The target is a bacterial Dabb family protein.

Target sequence: MIRHIFIAPIKEGITEEKLNKEINLLKAMKDNIPEIMDLTIGKNTGWVGGENAVTMVVDLKDKEAFEAYMVHPYHVFINSINGTEDDCFVTSELYSAQIECEK

Starting nanobody sequence: QVQLVESGGGLVQAGGSLRLSCAASGFTLDTFTVAWFRRAPGKEREFVAAVGPSGRVTYYADSVKGRFTISRDHAKNTVSLQMNSLRPEDTAVYYCAAFGYDTSSDSGGLWIKYWGQGTRVTVSA

A model of the two together, with the target as the first chain:
Amino acid sequence: MIRHIFIAPIKEGITEEKLNKEINLLKAMKDNIPEIMDLTIGKNTGWVGGENAVTMVVDLKDKEAFEAYMVHPYHVFINSINGTEDDCFVTSELYSAQIECEK
Amino acid sequence: QVQLVESGGGLVQAGGSLRLSCAASGFTLDTFTVAWFRRAPGKEREFVAAVGPSGRVTYYADSVKGRFTISRDHAKNTVSLQMNSLRPEDTAVYYCAAFGYDTSSDSGGLWIKYWGQGTRVTVSA
């Protein structure tokens, strides 16, 4: 299976209300995108690095499921904003990786 | 220079057809998801259709299913939207957008979004 990992720094000045709204939109991907096998998301604890960031992990069957996830209207809708004033994340510093693994 | 440019908009009567094109210059669409959005006067932008890098994975808004077809041509570095059986409610400015991760970077995931400037489609009754 594919495990897609997303770590996104939060922009300065983002309120907890706006951040929670964005996290809830991302959580809802699991209910709207059938290719998602599992989704975990949370604000980083900052215990050892990664302060002021959100981490999301999305599990998918294979590369074809990953493409379907990326193209899905719900995912495309979330990404339709220019990644500036309408989202919470510093997209130029976002880290994303995909690993093949057994769960 | 990096650009997405839409073309093919215009005035058409209800029931007619138009073909929109989204052409990339300065970068290749090969690894990008490409989507069409539209914005009608006084309304928020809405999703129309999307196609993945392979060209085989597509999605359509319910309002356009069966009437619109999205396709990509890797050789021409373009994505097209064939719009058939047009209705007055299809009147909007149509935008293409390309979304993807920068595959040339050691960073492993620089997220890139490109937008076109839009092409106007007007469907008269």

All structures and binding outcomes here are computed predictions, not measurements.

Round 1 makes the replacements V51N and S54D in the binder's CDR2. V51 grazes target V71, and S54 hydrogen-bonds to target E67. The pair is expected to leave binding about unchanged, so the starting design remains the current lead. D54 has no steady contact, perhaps because E67 repels its negative charge; the contacts do not explain why this costs so little.

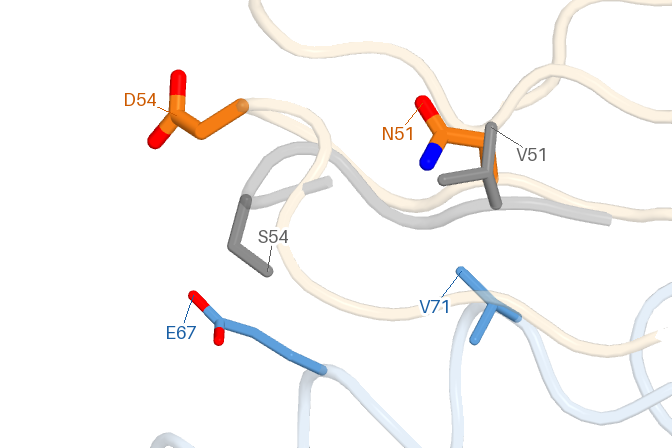
V51N and S54D near target E67 and V71, with old side chains gray, new ones orange and target residues blue. In every panel, a dashed line is a polar contact in that particular model; the discussion ignores those that don't recur across predictions.

Round 2 tries Y101H and K113A in CDR3. Y101 rests against target M70 and S96, while K113 touches target N79 and forms a salt bridge with D87. The predicted interaction strengthens, and this variant becomes the current lead. H101 hydrogen-bonds to target S96, A113 makes no steady contact, and binder W111 gains target N82. The new contacts may outweigh the lost salt bridge, though neither replacement is tested alone.

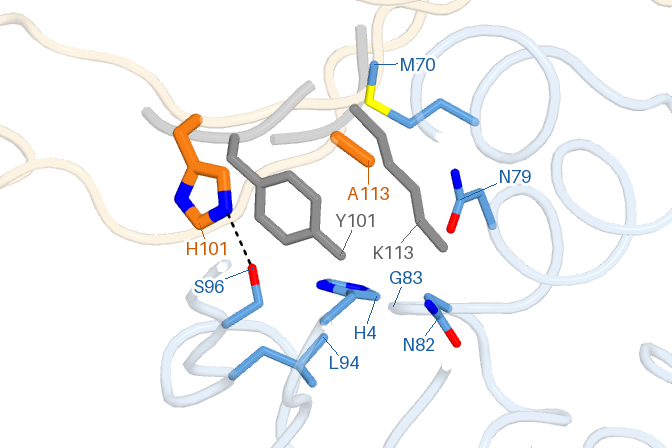
Y101H and K113A near target M70, N79 and S96.

Round 3 pairs P53A in CDR2 with F99A in CDR3. P53 lies against target E67, and F99 against target N79 and S80. The computed outcome is a loss of binding. The backbone of A53 bonds to E67, but A99 only brushes N79, the binder shifts, and H101 loses its hydrogen bond. The phenyl ring may help seat the binder.

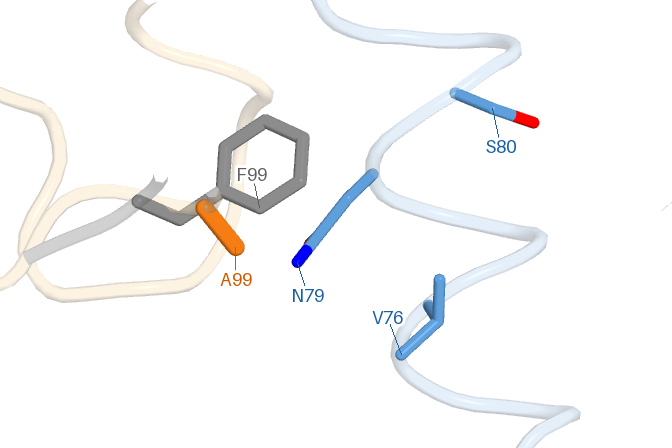
F99A near target V76, N79 and S80.

Round 4 tests A50V and Y59N in CDR2. A50 lightly touches target V71 and V76; Y59 covers target V71, H72 and P73. The modelled grip neither tightens nor loosens, and the current lead stays. V50 packs more closely and N59 bonds to the V71 backbone, but binder T33, P53 and S54 lose contacts, plausibly cancelling the gains.

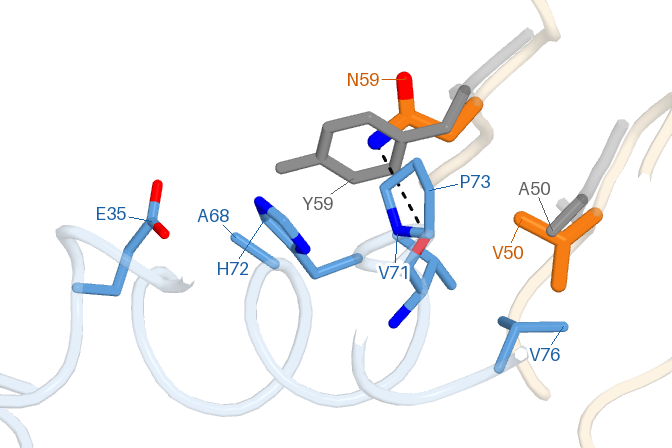
A50V and Y59N near target V71, H72, P73 and V76.

Round 5 combines P53N with F99A, replacing the proline against target E67 and the ring against target N79 and S80. This is expected to weaken the complex. N53 bonds to E67 through its backbone and A99 still meets N79, yet the binder again shifts and loses the H101 bond. The shared F99A is the likelier cause.

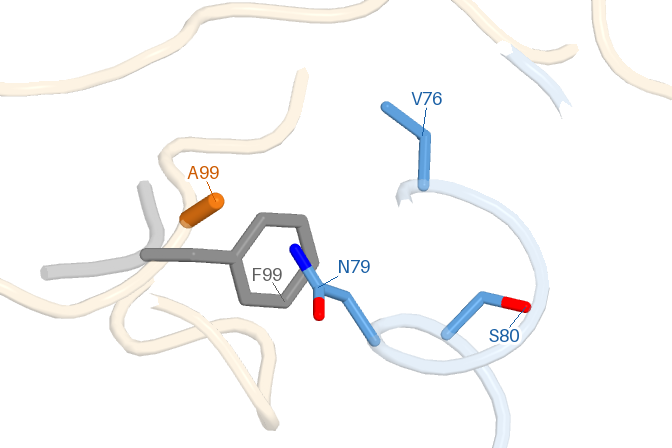
F99A beside target V76, N79 and S80.

Round 6 introduces V57Y in CDR2 and W111S in CDR3. V57 contacts target E67, A68 and V71, while W111 spans target N79, N82, T91 and L94. In this variant, the predicted interaction weakens. Y57 trades V71 for target E64, and S111 keeps only L94. Serine is probably too small to cover the surface that tryptophan fills.

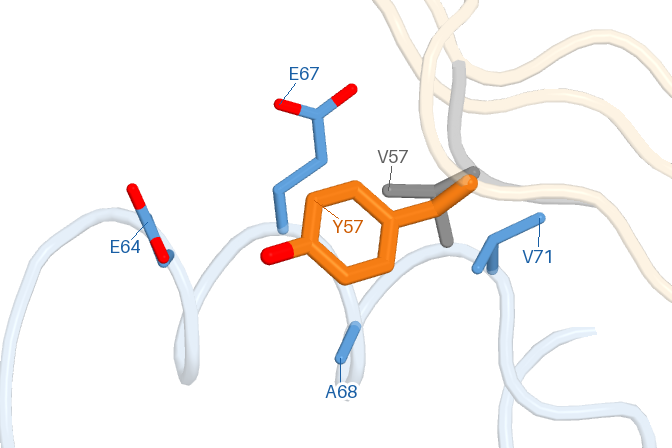
V57Y near target E64, E67, A68 and V71.

Round 7 makes A35M in CDR1 and G52F in CDR2. A35 skims target V76, and G52 skims target E67 and V71. The outcome is a large predicted loss of binding. The variant cannot be placed reliably on the target, which suggests that one or both sites lack room for a bulky side chain.

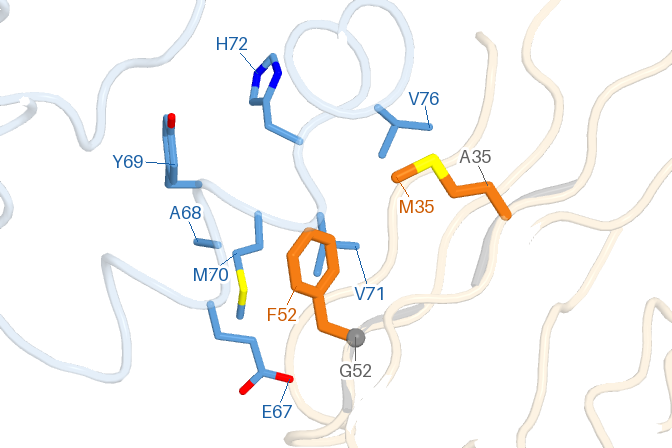
A35M and G52F laid onto the current lead's pose, near target E67, V71 and V76.

Round 8 tries A35L, at the edge of target V76, and F99Y, over target N79 and S80. The modelled grip loosens sharply, and again no dependable bound arrangement emerges. Leucine may crowd position 35, or the added hydroxyl may fit poorly at 99; this pair cannot separate the two.

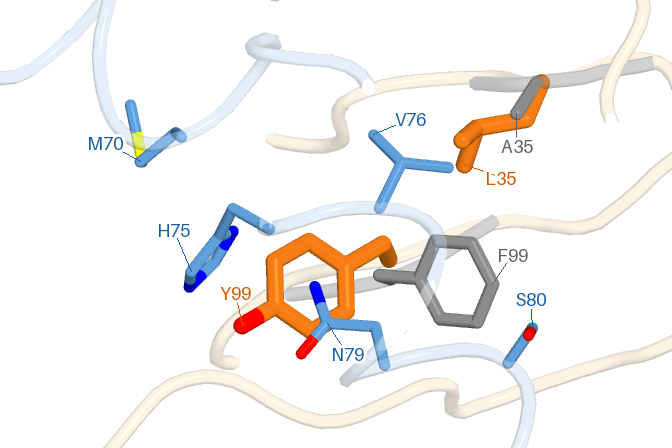
A35L and F99Y laid onto the current lead's pose, near target V76, N79 and S80.

Round 9 pairs V57I with L110S in CDR3. V57 sits against target E67, A68 and V71, while L110 only grazes target S92, L94 and Y95. The replacements are expected to strengthen the complex, and both enter the current lead. I57 additionally reaches target E64, and S110 hydrogen-bonds to the S92 backbone. Extra reach and a well-placed hydroxyl seem to outweigh a lost bond between binder R45 and target S80.

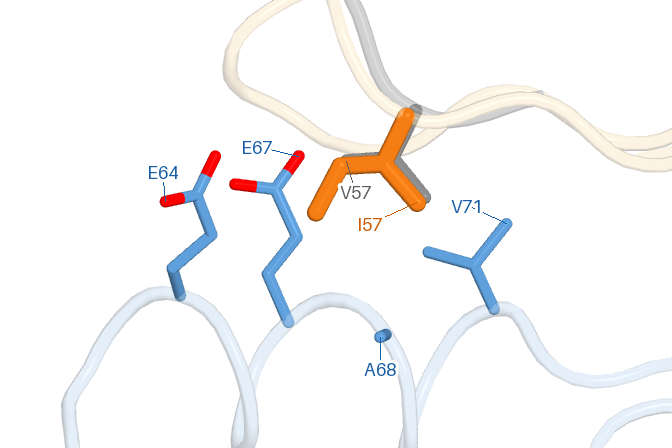
V57I near target E64, E67, A68 and V71.

Round 10 tests F99N and G109I in CDR3. F99 covers target N79 and S80, and G109 brushes target L94, Y95 and S96. The predicted interaction is greatly weakened. N99 keeps only N79, I109 makes just glancing contact, and binder S110 loses its bond to target S92. Despite new hydrogen bonds elsewhere, losing the ring or the flexible glycine may distort the loop.

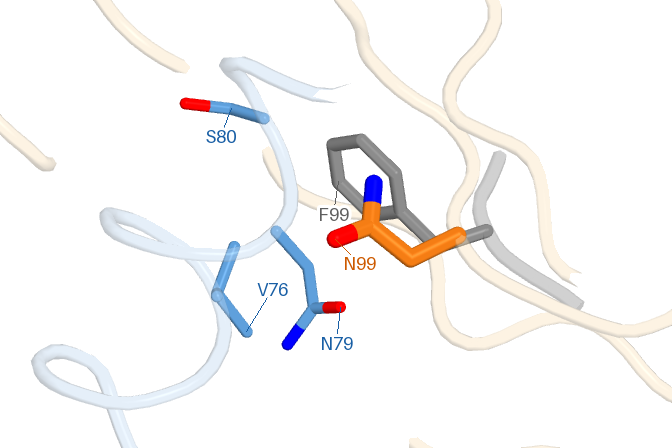
F99N near target V76, N79 and S80.

Round 11 makes G52R and P53A. G52 lies just within reach of target E67 and V71, and P53 leans on E67. The computed result is a loss of binding. R52 forms a salt bridge with E67 and contacts target M70 and V71, but A53 disengages and binder S54 loses its bonds to E67. Arginine apparently displaces an arrangement worth more than its own contacts.

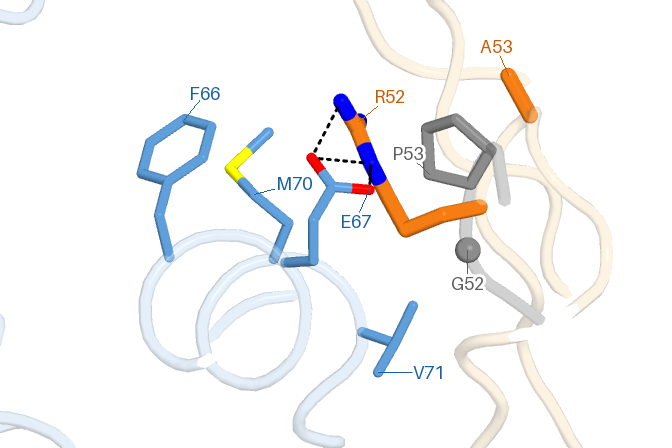
G52R and P53A near target E67, M70 and V71.

Round 12 combines S54T with F99V. S54 hydrogen-bonds to target E67, and F99 lies across target N79 and S80. The modelled grip becomes far looser. T54 preserves the bonds, whereas V99 loses S80, and binder framework residues F37 and F47 lose some packing. That pattern points toward the shorter, branched valine, without isolating it.

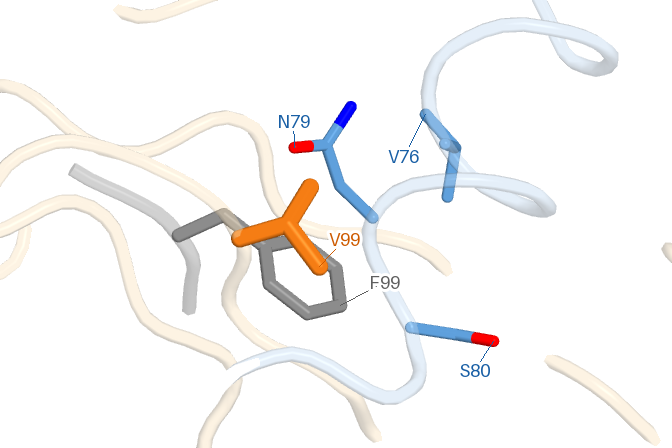
F99V near target V76, N79 and S80.

Round 13 introduces F99S and H101S, replacing the ring on target N79 and S80 and the histidine bonded to target S96. The pair is expected to weaken the complex greatly. S99 hydrogen-bonds to N79, but S101 has no steady partner, the binder moves, and its S110 bond disappears. A small polar group seems a poor substitute for broad packing.

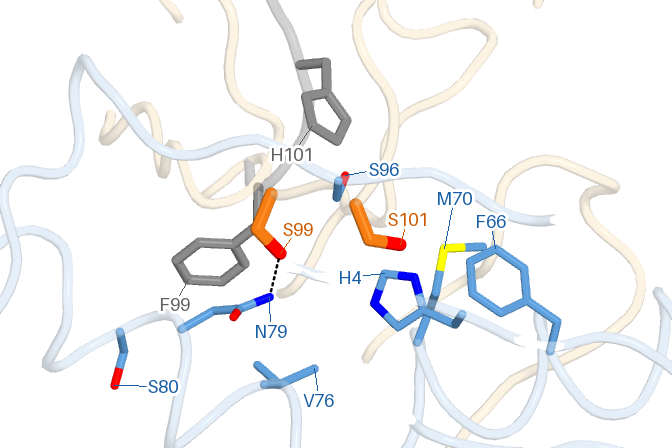
F99S and H101S near target N79, S80 and S96.

Round 14 tries A35V and A50V. Both alanines lightly touch target V76, and A50 also grazes target V71. In this variant, the predicted interaction weakens. V35 now presses on V76 and V50 on V71, but binder F47 loses V76 and I57 loses target E64. Since A50V is tolerated alongside Y59N, crowding at 35 is the likelier explanation.

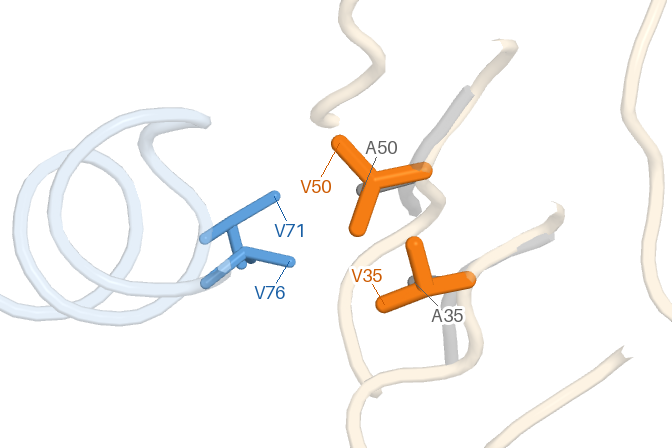
A35V and A50V near target V71 and V76.

Round 15 pairs F99A with S110L. F99 contacts target N79 and S80, and S110 bonds to the backbone of target S92. The outcome is a predicted loss of binding. A99 retains N79, while L110 meets target F6 and N82 as the binder shifts and the H101 bond breaks. Every F99A variant shows such movement, supporting a seating role for phenylalanine.

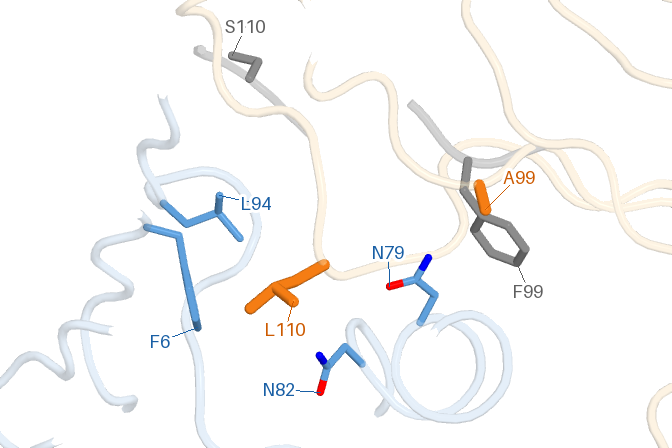
F99A and S110L near target F6, N79 and N82, with the old binder laid onto the new pose.

Round 16 tests Y59W in CDR2 and I112K in CDR3. Y59 rests on target V71, H72 and P73; I112 has no steady target contact. The modelled grip tightens, making this the current lead. W59 covers the same residues, and K112 remains unengaged. Binder A50, P53 and H101 gain packing on target V71, M70 and L94 respectively, while binder F37 and I57 lose some. The broader ring may improve the fit, although an indirect effect of lysine remains possible.

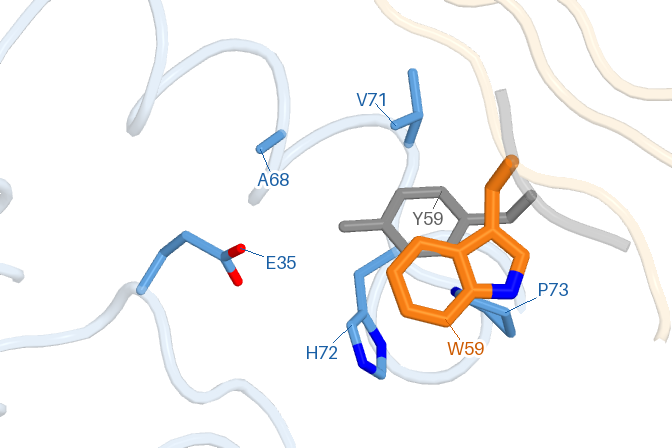
Y59W near target V71, H72 and P73.

The best design overall comes from round 16 and carries V57I, Y59W, Y101H, L110S, I112K and K113A. It is predicted to bind far better than the start, with a confidently modelled interface.

Final sequence: QVQLVESGGGLVQAGGSLRLSCAASGFTLDTFTVAWFRRAPGKEREFVAAVGPSGRITWYADSVKGRFTISRDHAKNTVSLQMNSLRPEDTAVYYCAAFGHDTSSDSGGSWKAYWGQGTRVTVSA

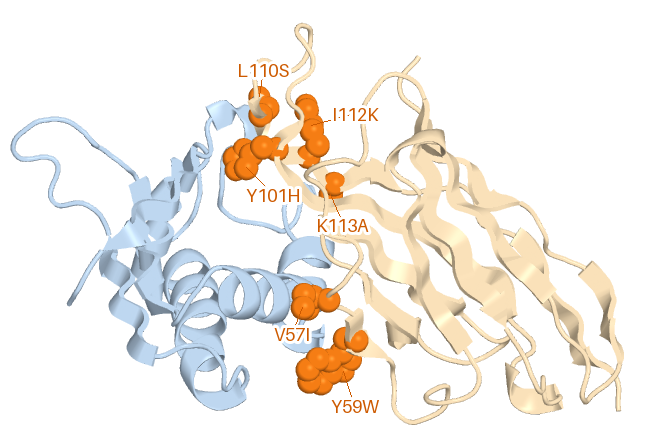
The final complex, with the target pale blue, the binder pale orange and side chains that differ from the start as orange spheres.

Against this target, the predictions favor nonpolar and aromatic packing along the helical surface, supported by hydrogen bonds. In CDR2, that means proline at 53 and a hydroxyl side chain at 54 facing target E67, isoleucine at 57 against target E67 and A68, and tryptophan at 59 over target V71, H72 and P73. Framework F37, F47 and W115 together cover target P73, V76 and S80.

In CDR3, they favor phenylalanine at 99 on target N79 and S80, and tryptophan at 111 across target N79, N82, T91 and L94. Polar H101 and S110 supply hydrogen bonds to target S96 and S92 respectively.

The predictions argue against enlarging binder A35 or G52, shrinking W111, or replacing F99, although each of these is tested only alongside another change. They also caution against valuing a new salt bridge or hydrogen bond without checking which neighboring contacts it costs.